The target is thioredoxin from Polyporaceae.

Target sequence: MVVKAISGIEEYHSIINSDKVVLVEFWAQWCGPCRVMSPVFENMSNGTNGIQFFKVNIDDEDAISGEIGVRSIPMFVAFQHGRKIDQFIGASPPGLETLIHKVKASA

Starting nanobody, numbered sequentially along the chain: QVQLQESGGGLVQAGGSLRLSCKASGISLDDTLMTWYRQAPGKERELVALILNEEFRDTVDSVKGRFTISRDNVQNTVYLEMNNLKPEDTAVYYCNAFSLISLASYWGQGTQVTVSS

Modelled complex:
């Protein structure tokens, strides 16, 4: 499954209001650790059913970044029904896998 | 055509060591995220360790200090050195390659590791 980039605040709200768990990577081109974690996120999307995977480039999406309060990247946030249900910040593939397993189990 | 061949599994007593190999063909390790997963009976496949390059490799907490991932770009092979093995490490170990160029994921067929108490 290919990770889709979110464009614009209206699409963002539509996506996070899903009945399914939505997992969003917040990243930027200047972010060195994102160069490692973005491929990890993409690969995990291919192996995970029941979760929708998206990404937001924080340089392109000021309104989205401001709303969620991005202070450090890469940041991975899980949403369901428009609510943030969990998150993980940092460049740790095991940490991201833990987030994914946790939100799959509790959804 | 991309192929991954795991080897080095087997039966070992607790406290023992094994070295798993994943030889890749049809793909260069330079542009590839290489990951070891394992799957115990009745459980979901779980991440064990990964390597992108000399500067970035990581392992899950449960094997930290016991397992080491490395690669040899000349042999196009990734290794998982497993020390101080425990019965809970018993699983089929799978090699995964994710191409940063094609964004495709490839899997080996797995190698069984069995750790007896």
């Amino acid at each position: 499954m290919v990770v889709k980039a979110i464009s614009g605040i209206e699409e963002y709200h539509s996506i996070i209001n899903s009945d399914k768990v939505v997992l969003v990577e917040f990243w930027a081109q200047w972010c060195g650790p994102c160069r490692v974690m973005s491929p990890v996120f993409e690969n995990m999307s291919n192996g995970t059913n029941g979760i929708q995977f998206f990404k937001v480039n924080i340089d392109d999406e000021d309104a989205i970044s401001g709303e969620i309060g991005v202070r450090s990247i890469p940041m991975f946030v899980a949403f369901q029904h428009g609510r943030k249900i969990d998150q993980f910040i940092g460049a740790s593939p095991p940490g991201l896998e833990t987030l994914i397993h946790k939100v799959k189990a509790s959804a | 055509q991309v192929q991954l061949q795991e080897s080095g599994g087997g039966l070992v007593q607790a406290g023992g060591s094994l070295r798993l190999s994943c030889k890749a063909s049809g793909i260069s390790l330079d542009d590839t995220l290489m990951t070891w997963y394992r799957q115990a009976p009745g459980k979901e496949r779980e991440l064990v360790a990964l390597i992108l390059n000399e500067e970035f490799r990581d392992t899950v907490d449960s094997v930290k200090g016991r397992f080491t991932i490395s690669r040899d770009n000349v042999q196009n092979t990734v290794y998982l050195e497993m020390n101080n093995l425990k019965p809970e490490d018993t699983a089929v170990y799978y090699c995964n390659a994710f191409s940063l160029i094609s964004l495709a994921s490839y899997w080996g067929q797995g190698t069984q590791v069995t750790v007896s108490s």

All the structures and binding outcomes that follow are computational predictions, and none was measured in the lab.

The first variant, N96→S in the nanobody's CDR3, is strongly disfavored by the calculation. In the starting design, N96 hydrogen-bonds to N43 on a target helix. With serine, the model finds no convincing way to seat the nanobody. Serine can form hydrogen bonds too, but it is shorter and may be unable to reach the same partner.

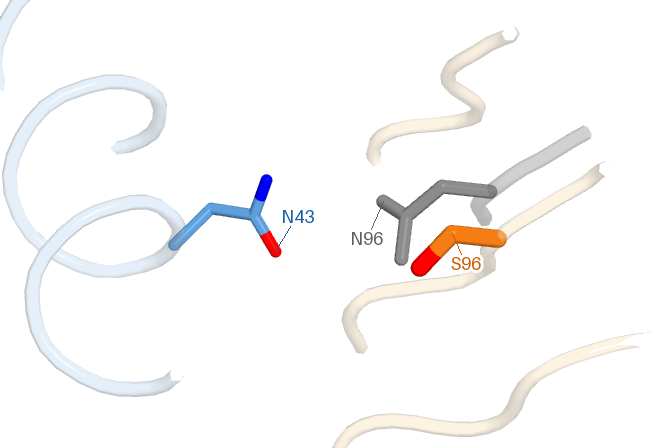
N96→S beside target N43, with the old side chain in gray, the new one in orange and the target in blue. Here and below, any dashes link polar atoms that lie close in one sampled model; the text follows the consensus of the predictions, so the two can differ.

In CDR2, the mutation F56→R also fares far worse than the starting design. The phenylalanine ring rests against target V36 and P93, both nonpolar, while the arginine variant has no reliable predicted pose. A flexible, charged side chain is probably a poor substitute on such a greasy surface.

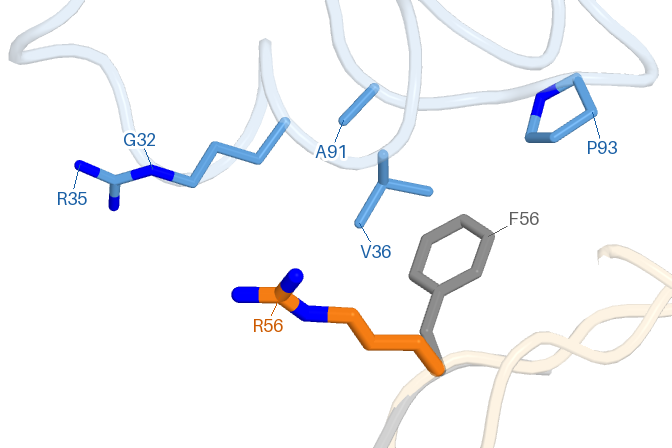
F56→R laid onto the earlier pose, with target residues including R35, V36 and P93.

The calculation strongly disfavors F56→N as well, and again leaves the binding position uncertain. Asparagine is uncharged, so charge cannot be the whole problem at this site. The likelier common cause is the loss of the broad hydrophobic face that covers target V36 and P93.

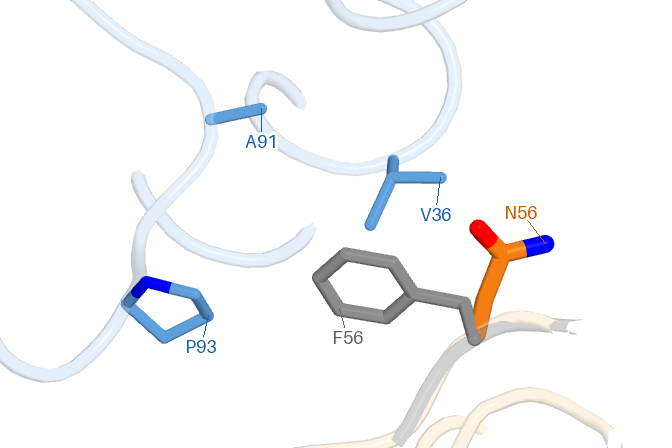
F56→N placed on the earlier pose, near target V36, A91 and P93.

S105→T, in CDR3, is favored. Serine hydrogen-bonds to target N43 alone, whereas threonine keeps that bond, adds one to target N46 and packs against N46 too. Elsewhere in the nanobody, framework L47 now packs against target P93, and L103 gains a hydrogen bond to N46 involving the backbone. Threonine's extra methyl group plausibly fills space while steadying the hydroxyl. This variant becomes the current lead.

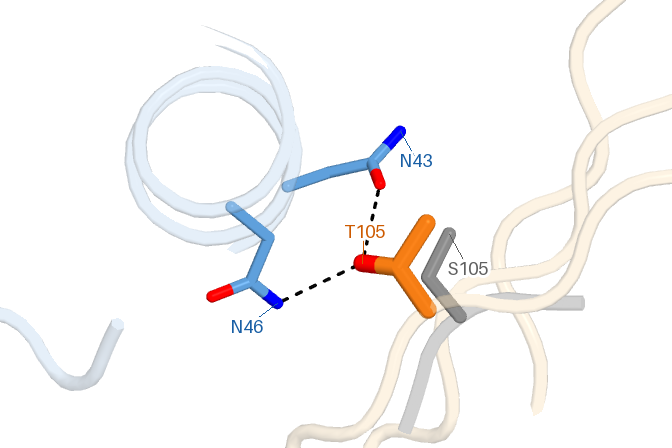
S105→T with target N43 and N46.

Made on that lead, I101→D leaves the prediction essentially unchanged. Although it sits in CDR3, neither isoleucine nor aspartate makes a lasting contact with the target, which may be why so large a chemical change matters so little. The lead keeps I101.

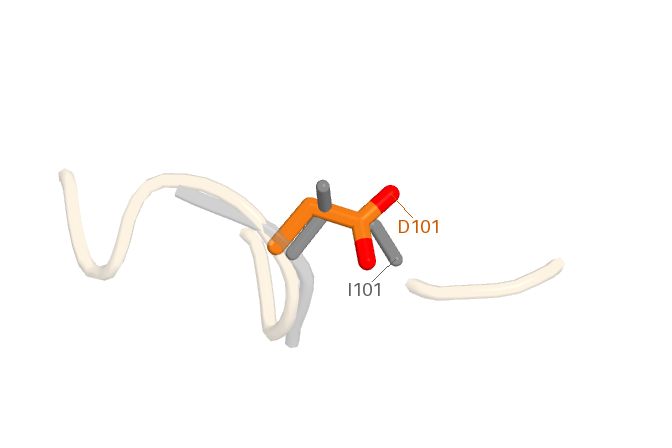
I101→D, with no target residue close enough to draw.

The CDR2 mutation D58→Y is heavily disfavored. In the current lead, the aspartate only grazes target S92, P93 and P94, and with tyrosine no dependable complex emerges. An aromatic ring might seem a natural partner for prolines, but there may be no room for one here, or the aspartate may help shape the nanobody's own structure.

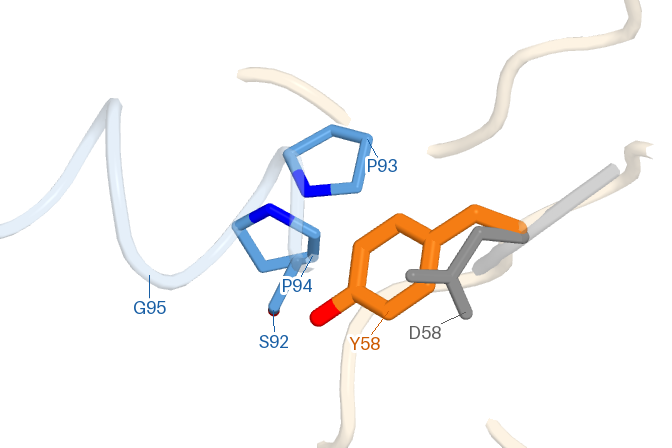
D58→Y laid onto the earlier pose, beside target S92, P93, P94 and G95.

Back in CDR3, F98→E falls far behind the lead in the calculation. F98 lies along a target helix, against P39, E42 and N43, and the glutamate variant cannot be placed with confidence. The swap removes a wide packing surface and would put a negative charge near target E42. Either could contribute.

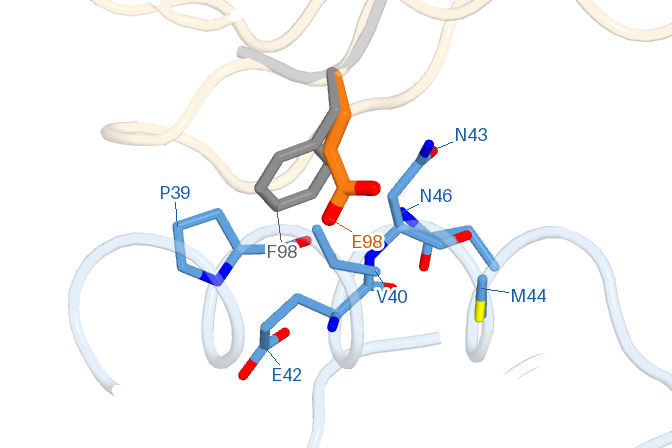
F98→E placed on the earlier pose, with target residues including P39, E42 and N43.

L103→F, also in CDR3, is strongly disfavored. The backbone-mediated hydrogen bond to target N46 survives, and the new ring adds packing against target V2 and E42. These contacts do not explain the result, though one possibility is that a bulky nonpolar ring sits poorly against a carboxylate. Touching more of the target does not guarantee better predicted binding.

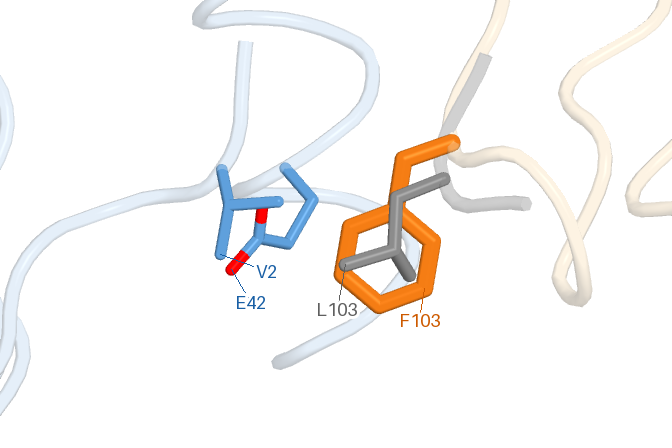
L103→F with target V2 and E42.

Next comes F56→S, which the calculation disfavors by a wide margin. In the current lead, this CDR2 phenylalanine packs against target V36, and with serine the model settles on no trustworthy arrangement. Like arginine and asparagine, serine offers little to replace the ring's nonpolar surface.

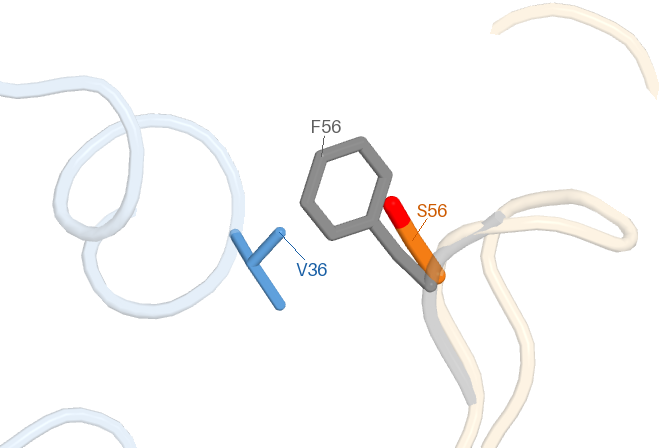
F56→S laid onto the earlier pose, next to target V36.

The calculation favors L103→H. Histidine retains leucine's backbone-mediated bond to target N46, and it both packs against and hydrogen-bonds to target E42. Phenylalanine also reached E42 but could not make that hydrogen bond, which suggests that the ring's polar nitrogens make the difference. The current lead now carries H103 and T105.

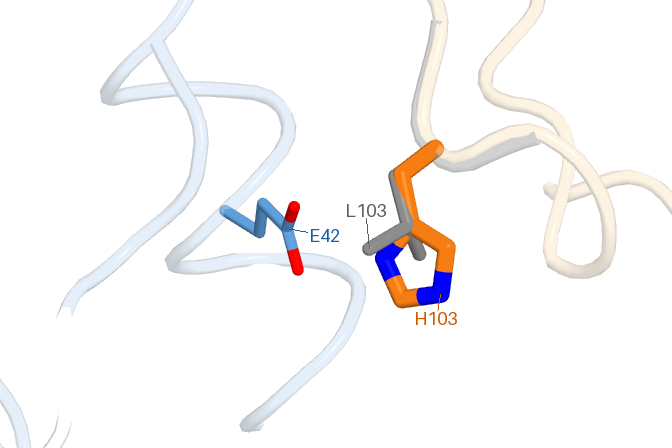
L103→H with target E42.

E55→D, in CDR2, comes out about even with the lead. Neither acidic residue holds a steady contact with the target. A salt bridge between the nanobody's framework E44 and target K104 disappears in this variant with little apparent cost, hinting that it is dispensable. The mutation is not carried forward.

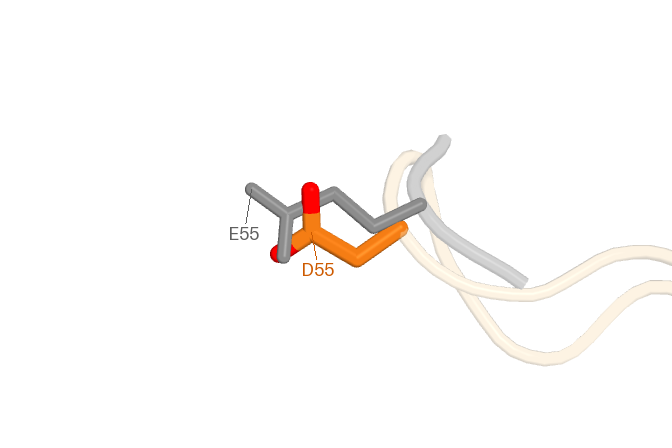
E55→D, with no target residue near enough to show.

At the end of CDR1, T35→S is strongly disfavored. The threonine merely brushes target N43, yet taking away its methyl group leaves the model without a reliable pose. So light a contact hardly accounts for the result. T35 may instead support neighboring nanobody side chains that do engage the target.

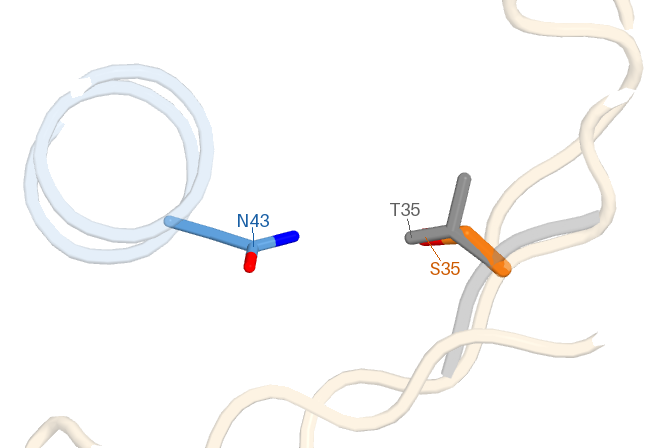
T35→S placed on the earlier pose, near target N43.

F98→L is another variant that the calculation puts far below the lead. Leucine still packs against target P39 and N43, but trades the contact with E42 for one with V40. The effects spread through the nanobody: H103 picks up target P39, while L33 loses P39 and V40, and L52 loses V36. With both glutamate and leucine disfavored, this CDR3 position seems to need phenylalanine's size and flat shape, beyond simple hydrophobicity.

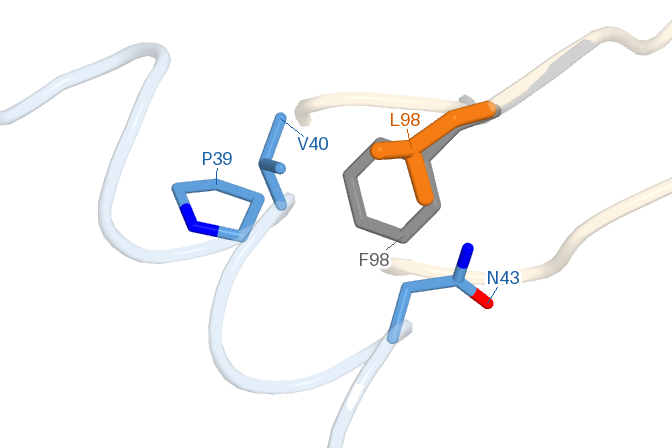
F98→L with target P39, V40 and N43, the old binder laid onto the new pose.

Tried again, now with H103 in place, F56→S remains strongly disfavored. This time there is a pose to inspect. Where phenylalanine packs against target V36 and P93, serine only skims R35 and V36. The nanobody's L33 also loses target P39, and T105 loses both its hydrogen bond to N43 and its packing on N46. The CDR2 ring thus appears to help hold distant parts of the interface in position.

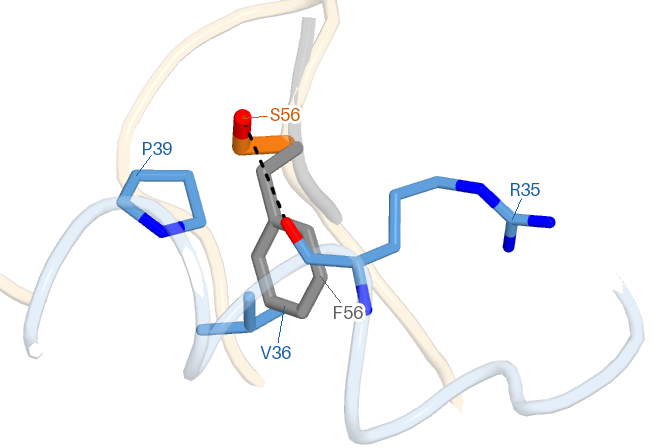
F56→S with target R35, V36 and P39, the old binder laid onto the new pose.

The reversion T105→S is sharply disfavored. Serine keeps the hydrogen bond to target N43 but gives up both the bond to N46 and the packing against it. This mirrors the earlier gain and indicates that threonine's methyl group still matters when H103 is present.

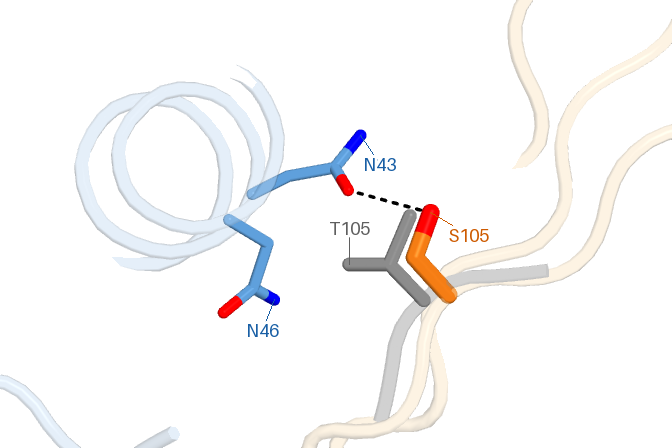
T105→S with target N43 and N46.

L29→F, in CDR1, is favored by the calculation. Neither leucine nor phenylalanine is in steady contact with the target, so any benefit is presumably indirect, perhaps through packing within the nanobody. In this variant H103 gains a backbone-to-backbone hydrogen bond with target M1, while the salt bridge from nanobody E44 to target K104 is lost. The mutation is kept.

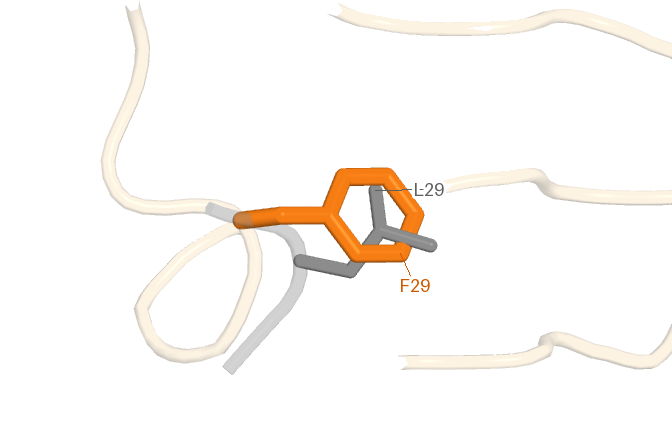
L29→F, with no target residue within drawing range.

That variant is the best overall, combining S105→T, L103→H and L29→F. The calculation favors it by a large margin over the starting design and models its interface with confidence.

Final sequence: QVQLQESGGGLVQAGGSLRLSCKASGISFDDTLMTWYRQAPGKERELVALILNEEFRDTVDSVKGRFTISRDNVQNTVYLEMNNLKPEDTAVYYCNAFSLISHATYWGQGTQVTVSS

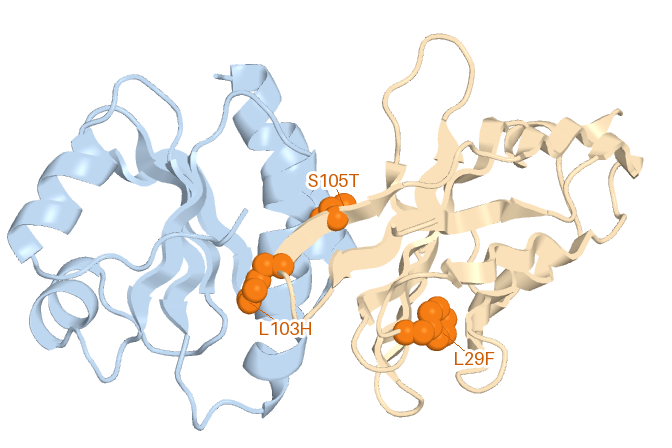
The final complex, with the target in pale blue, the nanobody in pale orange and the side chains that differ from the start as orange spheres.

On this target, the predictions favor a binder that covers a nonpolar patch and hydrogen-bonds to the polar residues beside it. The patch comprises target V36, P39, V40, P93 and P94. Nanobody F56 spans V36 and P93, and F98 lies across P39, E42 and N43. Both positions do best with phenylalanine among the residues tried. Around them, nanobody L33, L47, L50, L52, V60 and L100 add hydrophobic packing, and L47 also makes a backbone-mediated bond to target E97, though none of these was varied.

For the polar side, target E42, N43 and N46, the predictions favor closely fitted hydrogen-bonding partners: asparagine at nanobody position 96, histidine at 103 and threonine at 105. Away from the contact surface, phenylalanine is preferred at nanobody position 29, while 55 and 101 tolerate the aspartates tried there.

The changes to avoid, by the same predictions, are polar or charged replacements for F56, glutamate or leucine in place of F98, tyrosine at 58, phenylalanine at 103, and trimming T35, N96 or T105 to serine.